The binder covers a stretch of β-strands and the loops around them on a secretion system C-terminal sorting domain-containing protein from the FCB group of bacteria. This surface mixes hydrophobic side chains with exposed backbone and a lysine. The binder is a nanobody, numbered sequentially along its chain rather than by an antibody scheme. Every structure and outcome here comes from computation, and none has been measured in a laboratory.

Target sequence: MPVNYPVIQAYPNPFNPTTVISFELPVSSLVNLAVYDVSGRLISTVVNGWRDAGVHEVTFDGSGLVSGIYIYQLDIGSHSASGKMVLMK

Starting nanobody: EVQLVESGGGTVQPGGSLRLSCEVSGTISTNFDGGWDRQAPGKQRELVATIFKDGLTVYADSVKGRFAISRDKDKNTVYLEMNNLKPEDTAVYYCDVDGITALTGFQVFSWGQGTQVTVSS

Predicted starting complex, target first:
């Protein structure tokens, strides 16, 4: 299994109303971390900019959103990753 | 690439039952989160159920006690058993999966094209 890919997760999941999206960068990268609803609508750009190698944690606040599925998408140029967050108010 | 094929939708009368299936293929590992959401005409897409890779299940309040999500890891299939169906359950039902691809190790979220469930009153 590859060992140099970004590790990304959201915890807690399910969440109410906040969760922390954490990701680890193997090398410094230009990062875009965005959250979408299941219709593909952009909810928030949580990170957009250069980040050093290492672990990063960002809070996602769903207090203005309805319960449901939200999708995070991490793009670091060479790789992308996505996952599901479940908001249960 | 991950592919999802939903089946089992159809038209039933109130009080009826349906079992939806979502066959997952491609390069995803067998240890994935699965789920179902739905969208009725003119409404926002909403969560129905999720089954996490550790077996934890979560349901929307509107379906608790009537719907059951399960997974057959041997067939890479996620199921939704829907009982005591009501007209408000009419919607397109979408399967979703979230897991790590076996070839690359990337976390990937995917969903299918949906299957129609109609509960006629």
């Amino acid at each position: 299994m590859p060992v140099n890919y970004p590790v990304i997760q959201a915890y807690p999941n399910p969440f109410n109303p906040t969760t922390v999206i954490s990701f680890e960068l193997p090398v410094s990268s230009l990062v875009n971390l965005a959250v979408y609803d299941v219709s593909g609508r952009l909810i928030s750009t949580v990170v957009n900019g250069w980040r050093d190698a290492g672990v990063h944690e960002v809070t996602f606040d769903g207090s203005g959103l309805v319960s449901g599925i939200y999708i995070y998408q991490l793009d670091i140029g060479s790789h992308s990753a996505s996952g599901k967050m479940v908001l249960m108010k | 690439e991950v592919q999802l094929v939903e089946s089992g939708g159809g038209t039933v009368q109130p009080g009826g039952s349906l079992r939806l299936s979502c066959e997952v293929s491609g390069t995803i590992s067998t240890n994935f989160d699965g789920g179902w959401d739905r969208q009725a005409p003119g409404k926002q897409r909403e969560l129905v159920a999720t089954i996490f890779k550790d077996g934890l299940t979560v349901y929307a309040d509107s379906v608790k006690g009537r719907f059951a999500i399960s997974r057959d890891k041997d067939k890479n299939t996620v199921y939704l058993e829907m009982n005591n169906l009501k007209p408000e359950d009419t919607a397109v039902y979408y399967c979703d999966v979230d897991g790590i691809t076996a070839l690359t190790g990337f976390q990937v979220f995917s969903w299918g094209q949906g299957t129609q469930v109609t509960v006629s009153s």

At the start, the binder's CDR3 runs along the target strand bearing S82, G83 and K84. Its CDR2 reaches target N13, P14, K84, V86 and M88, while framework residues rest on target V38, I69 and I71. Each trial mutates the binder and is compared with the parent, the best design so far.

Trial 1. In CDR3, T104 grazes target Y5, while F109 lies against target I71, S82, G83 and K84 and makes a backbone hydrogen bond to S82. What follows from T104V with F109L?

Prediction: The variant ranks worse, and the model cannot place it reliably. Leucine may cover the strand less fully than a flat ring, though T104V could also contribute.

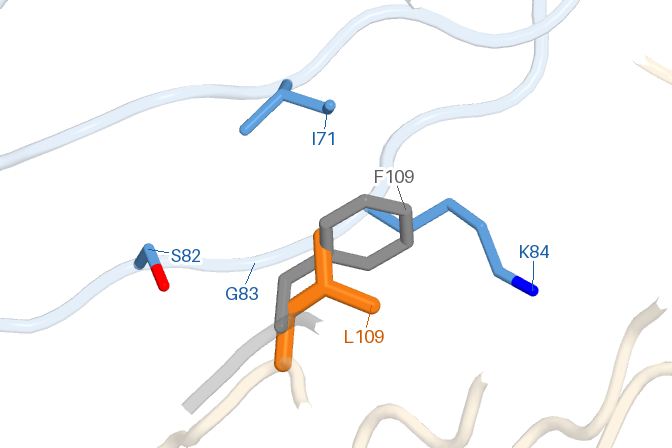
F109L beside target I71, S82, G83 and K84, with the old side chain gray, the new one orange and target residues blue. Throughout, dashed lines are the polar contacts of just the one model drawn; the text goes by what most predictions agree on, which may be fewer bonds.

Trial 2. F52 in CDR2 rests on target N13, P14 and V86. What if F52Y accompanies F109L, which again replaces the ring over target I71?

Prediction: The pair comes out behind, with no dependable pose. Suspicion falls on F109L, common to both trials, but the added tyrosine hydroxyl is not cleared.

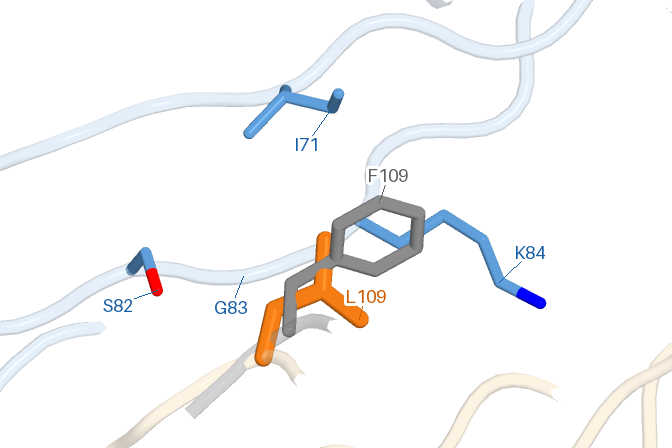
F109L near target I71, S82, G83 and K84.

Trial 3. D98 in CDR3 touches target G83 and K84 and hydrogen-bonds to the K84 backbone. How does D98E fare with T104Y, at the edge near target Y5?

Prediction: Predicted affinity is lower, and the binding arrangement is uncertain. Glutamate keeps the charge, but its extra carbon may push the carboxylate past its backbone partner. The bulky tyrosine is another possible cause.

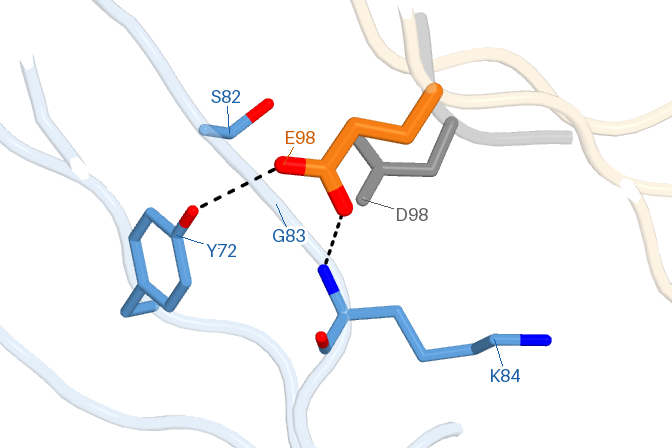
D98E with target Y72, S82, G83 and K84.

Trial 4. F52V replaces the ring against target N13, P14 and V86, and V108P alters a CDR3 residue that only brushes target S82. What is the effect?

Prediction: Together they are predicted to be damaging, and no clear placement emerges. Valine probably covers less surface, while proline removes a backbone NH and could distort CDR3 beside the target strand.

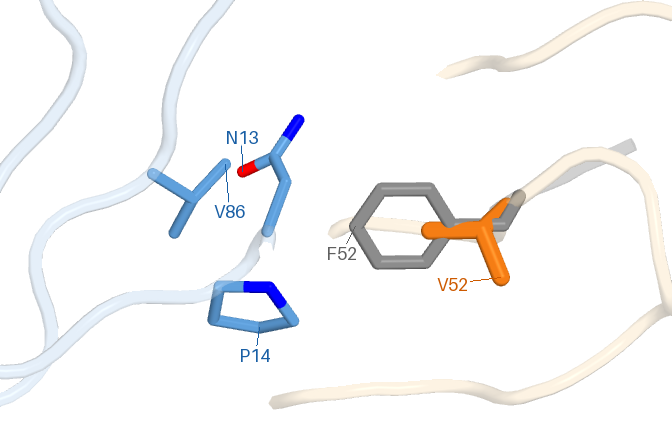
F52V laid onto the parent's pose, near target N13, P14 and V86.

Trial 5. In CDR3, A102 has no lasting contact with the target, and Q107 shares a backbone hydrogen bond with target S82. What do A102L and Q107R do?

Prediction: The variant ranks far better and becomes the parent. R107 keeps the S82 bond, lies against target I8, and hydrogen-bonds to the I8 backbone and to target Y72. Binder D96 also now packs on target K84. Arginine's reach and hydrogen-bond donors are the likely explanation, although L102, still without steady contact, may help indirectly.

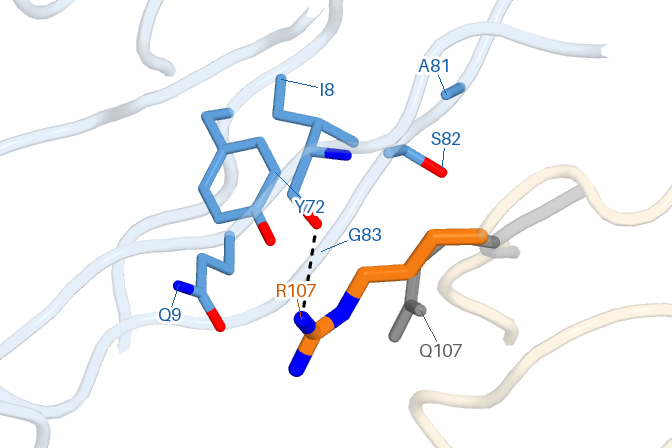
Q107R among target I8, Q9, Y72 and S82.

Trial 6. D96 in CDR3 forms a salt bridge with target K84, whose backbone bonds to binder D98. How does the design respond to D96N with D98E?

Prediction: By the model, it is much less likely to bind, and its pose is unresolved. Neutral asparagine cannot form the salt bridge, and glutamate may be too long for the backbone bond.

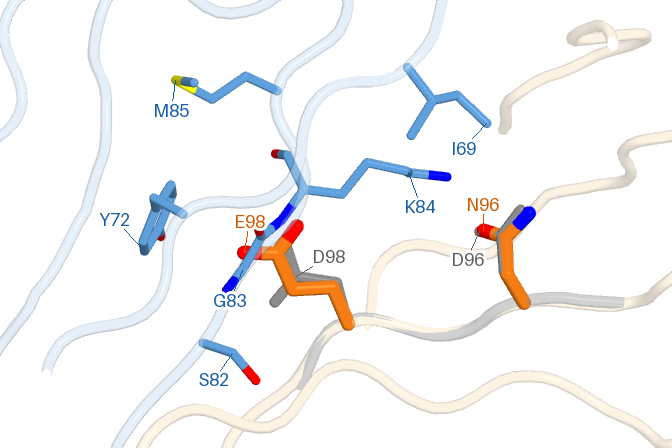
D96N and D98E laid onto the parent's pose, around target I69, G83 and K84.

Trial 7. F52 contacts target N13, P14 and V86, and F109 spans target I71 and S82 to K84. Where do F52I and F109Y leave the design?

Prediction: It falls far behind, without a trustworthy pose. Isoleucine is hydrophobic but lacks a flat face, and tyrosine adds a hydroxyl that may find no room or partner. Either could be responsible.

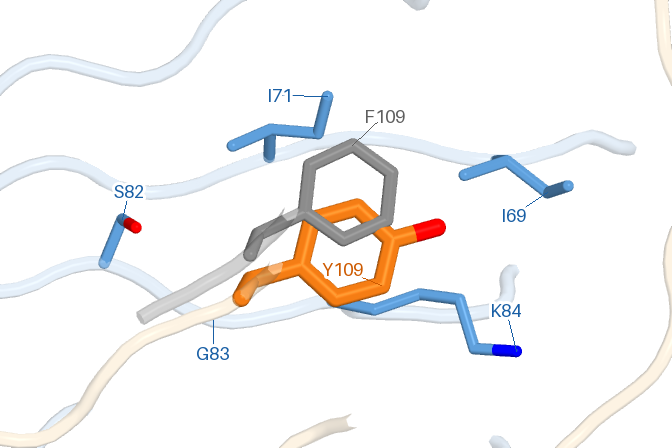
F109Y beside target I69, I71, S82 and K84.

Trial 8. Y59 in CDR2 has only a glancing contact with target M88, while D98 bonds to the target's K84 backbone. What comes of Y59Q with D98W?

Prediction: The pair ranks much worse, and the model settles on no position for it. Tryptophan replaces a small hydrogen-bond acceptor with a large ring, plausibly the greater disturbance.

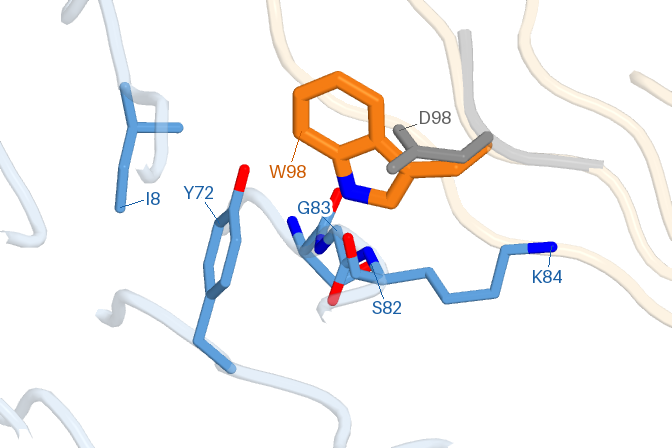
D98W laid onto the parent's pose, near target I8, Y72, G83 and K84.

Trial 9. D96 pairs with the charge of target K84, and F109 leans on the same lysine and on target I71. What happens with D96Y and F109L?

Prediction: Predicted affinity is much lower, with no reliable docking. Removing both the acid and the ring probably undoes the lysine's charged and nonpolar support at once.

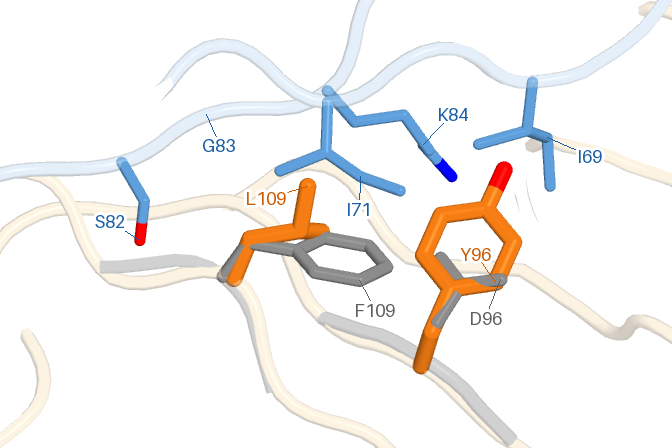
D96Y and F109L laid onto the parent's pose, near target I69, I71 and K84.

Trial 10. L56 in CDR2 touches target P14, and F106 in CDR3 sits against target Y5, P6 and H79. How do L56I and F106L compare with the parent?

Prediction: They come out ahead, and both are carried forward. I56 has no steady target contact, while L106 keeps the ring's partners. Binder T104 now packs on target Y5, and R107 on target Y72 and S82. A smaller hydrophobe may let CDR3 settle closer, but neither mutation is tested alone.

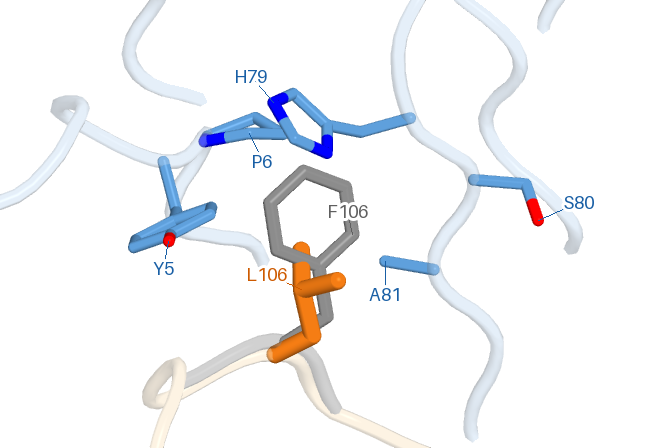
F106L beside target Y5, P6 and H79.

Trial 11. L106 contacts target Y5, P6 and H79, and R107 engages target I8, Y72 and S82. What results from L106F with R107Y?

Prediction: The combination is predicted to be severely damaging, leaving the pose in doubt. Phenylalanine at 106 was compatible with earlier poses, so the likelier cause is tyrosine failing to reproduce arginine's hydrogen bonds.

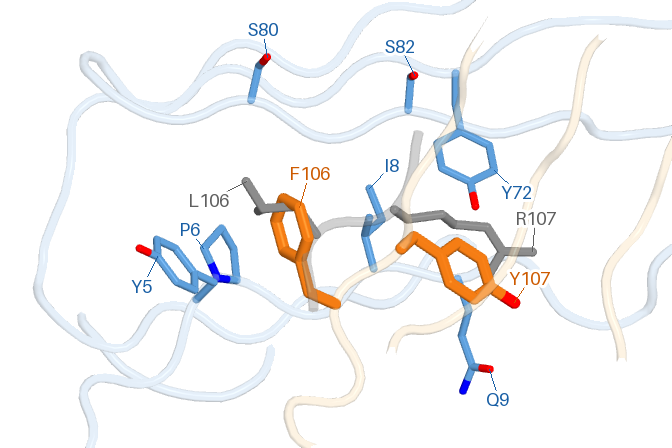
L106F and R107Y near target Y5, P6, I8, Y72 and S82.

Trial 12. Neither G99 nor T101 in CDR3 touches the target consistently. What is the effect of G99A with T101L?

Prediction: The variant ranks better and is the new parent. Neither new residue makes steady contact, and binder D98 stops packing on target K84 while keeping its hydrogen bond. The contacts do not explain the gain, though alanine might stiffen the loop.

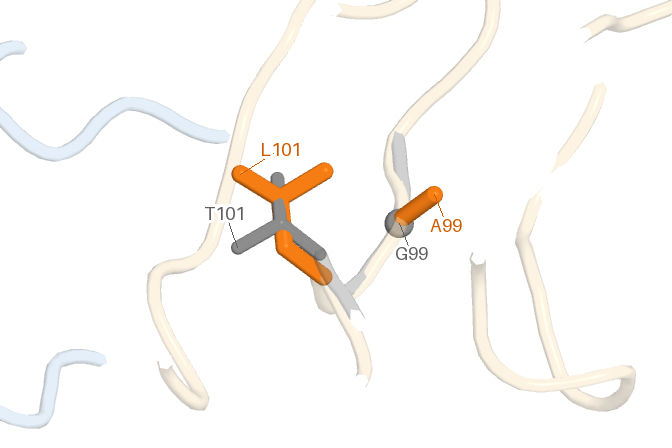
G99A and T101L, with no target residue close enough to be drawn.

Trial 13. T50 in CDR2 hydrogen-bonds to target K84 and touches target V86, while D98 bonds to the K84 backbone. How do T50A and D98R fare?

Prediction: By the model, binding is far less likely, and no pose is convincing. Alanine lacks the hydroxyl, and arginine brings positive charge near the lysine, so both may weaken the hold on it.

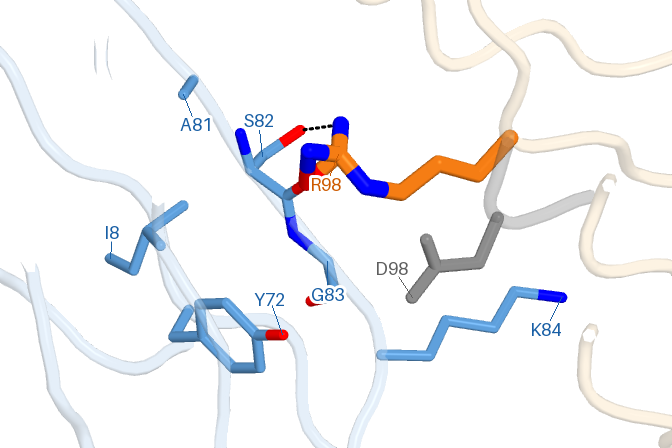
D98R with target I8, Y72, G83 and K84.

Trial 14. L106 now rests on target Y5 and P6, and R107 hydrogen-bonds to target I8, Y72 and S82. What do L106P and R107L bring?

Prediction: The variant ranks far worse, though it still docks. P106 touches target Y5 and A81 but loses P6. L107 keeps arginine's packing and the S82 backbone bond, but not the bonds to I8 and Y72. Packing alone seems insufficient here, although proline may share the blame.

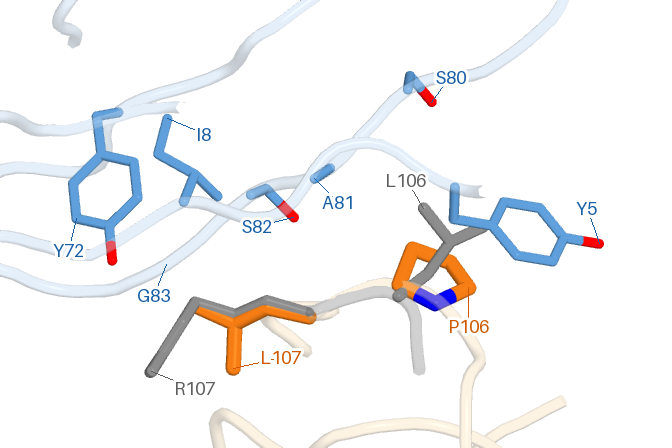
L106P and R107L near target Y5, I8, Y72, A81 and S82.

Trial 15. T50 contacts target K84 and V86, and F109 covers target I71 and the neighboring strand. What follows from T50Q with F109G?

Prediction: The pair comes out well behind, with no secure placement. Glycine likely leaves a gap and loosens the backbone, and glutamine may overshoot threonine's bond to K84.

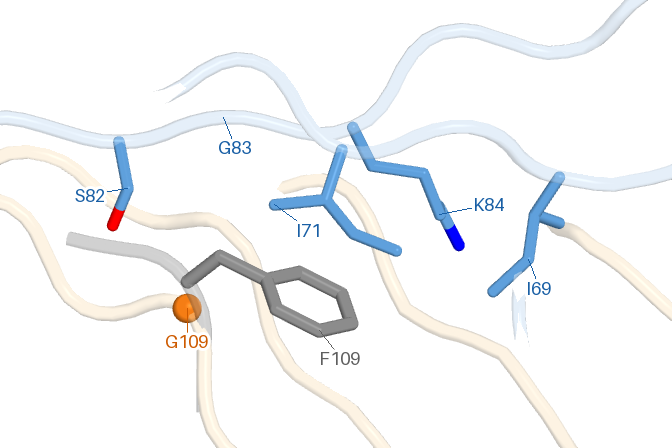
F109G laid onto the parent's pose, beside target I71, S82, G83 and K84.

Trial 16. T50S changes the residue touching target K84 and V86, and L106K the one against target Y5 and P6. How does this combination rank?

Prediction: It ranks much worse, while retaining a pose. S50 still bonds to target K84 but loses V86, and K106 touches only target Y5. Binder L47 also loses its packing on target G68, and R107 on target Y72 and S82. Threonine's methyl group and leucine's branched shape may both help seat the binder.

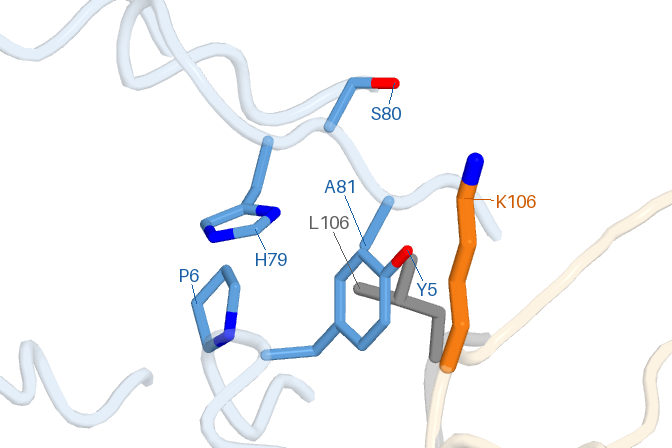
L106K beside target Y5, P6 and H79.

Trial 17. V108 now shares a backbone hydrogen bond with target S82. What if V108W joins L106K, at the contact with target Y5 and P6?

Prediction: Predicted affinity drops sharply, and the model finds no dependable arrangement. Lysine probably suits this nonpolar patch poorly, and tryptophan could disturb the backbone pairing.

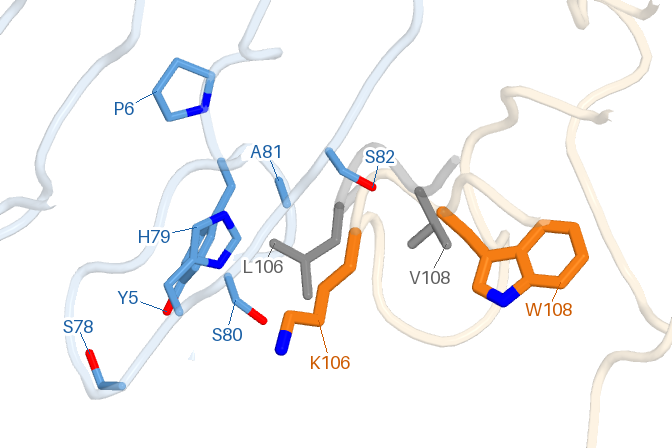
L106K and V108W near target Y5, P6, H79 and S82.

Trial 18. G35 in CDR1 makes marginal contact with target K84, and L106 leans on target Y5 and P6. What is the result of G35M with L106E?

Prediction: The variant ends far behind, its placement uncertain. Methionine may crowd the lysine's surroundings, and negative charge at 106 appears no more welcome than positive, though neither is tested alone.

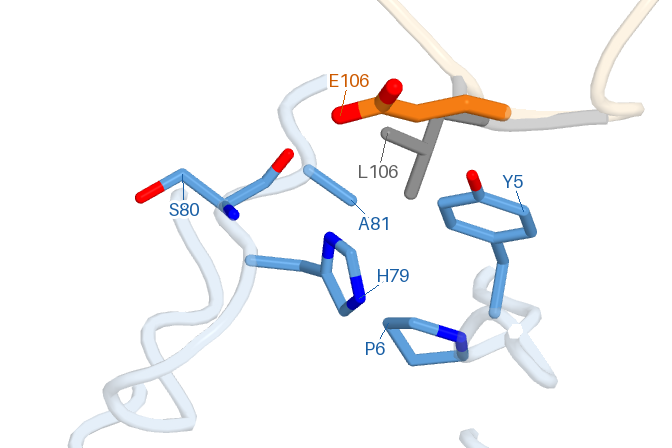
L106E laid onto the parent's pose, near target Y5, P6 and H79.

The best design is the one from trial 12, carrying L56I, G99A, T101L, A102L, F106L and Q107R. It ranks far better than the start, and its interface is predicted with confidence.

Final nanobody: EVQLVESGGGTVQPGGSLRLSCEVSGTISTNFDGGWDRQAPGKQRELVATIFKDGITVYADSVKGRFAISRDKDKNTVYLEMNNLKPEDTAVYYCDVDAILLLTGLRVFSWGQGTQVTVSS

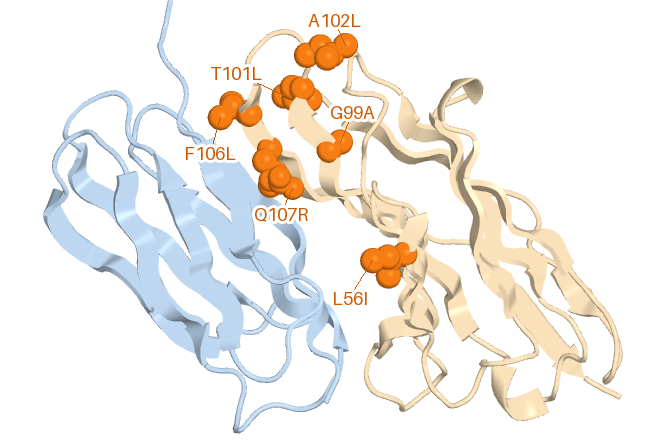
The final complex, with the target pale blue, the binder pale orange and side chains that differ from the start shown as orange spheres.

The predictions favor a binder whose residues 107 to 109 pair backbone to backbone with target S82, with arginine at 107 reaching target I8 and Y72. Around target K84, they favor short polar side chains: D96 for the salt bridge, D98 for the backbone bond and T50 for a hydrogen bond plus contact with target V86.

Nonpolar packing completes the modelled interface. The preferred binder residues are F109 over target I71, F52 against target P14 and V86, and leucine at 106 against target Y5 and P6. Binder R45, L47, V58 and W111 cover target V38, I69, M88 and I71, but are never varied.

The predictions argue against charge at 106, proline at 106 or 108, and replacing either phenylalanine, either aspartate, T50 or R107, even with close relatives. Because every trial pairs its mutations, these single-position preferences remain inferences. Each predicted gain keeps those anchors and includes changes at CDR positions that end up without steady target contact.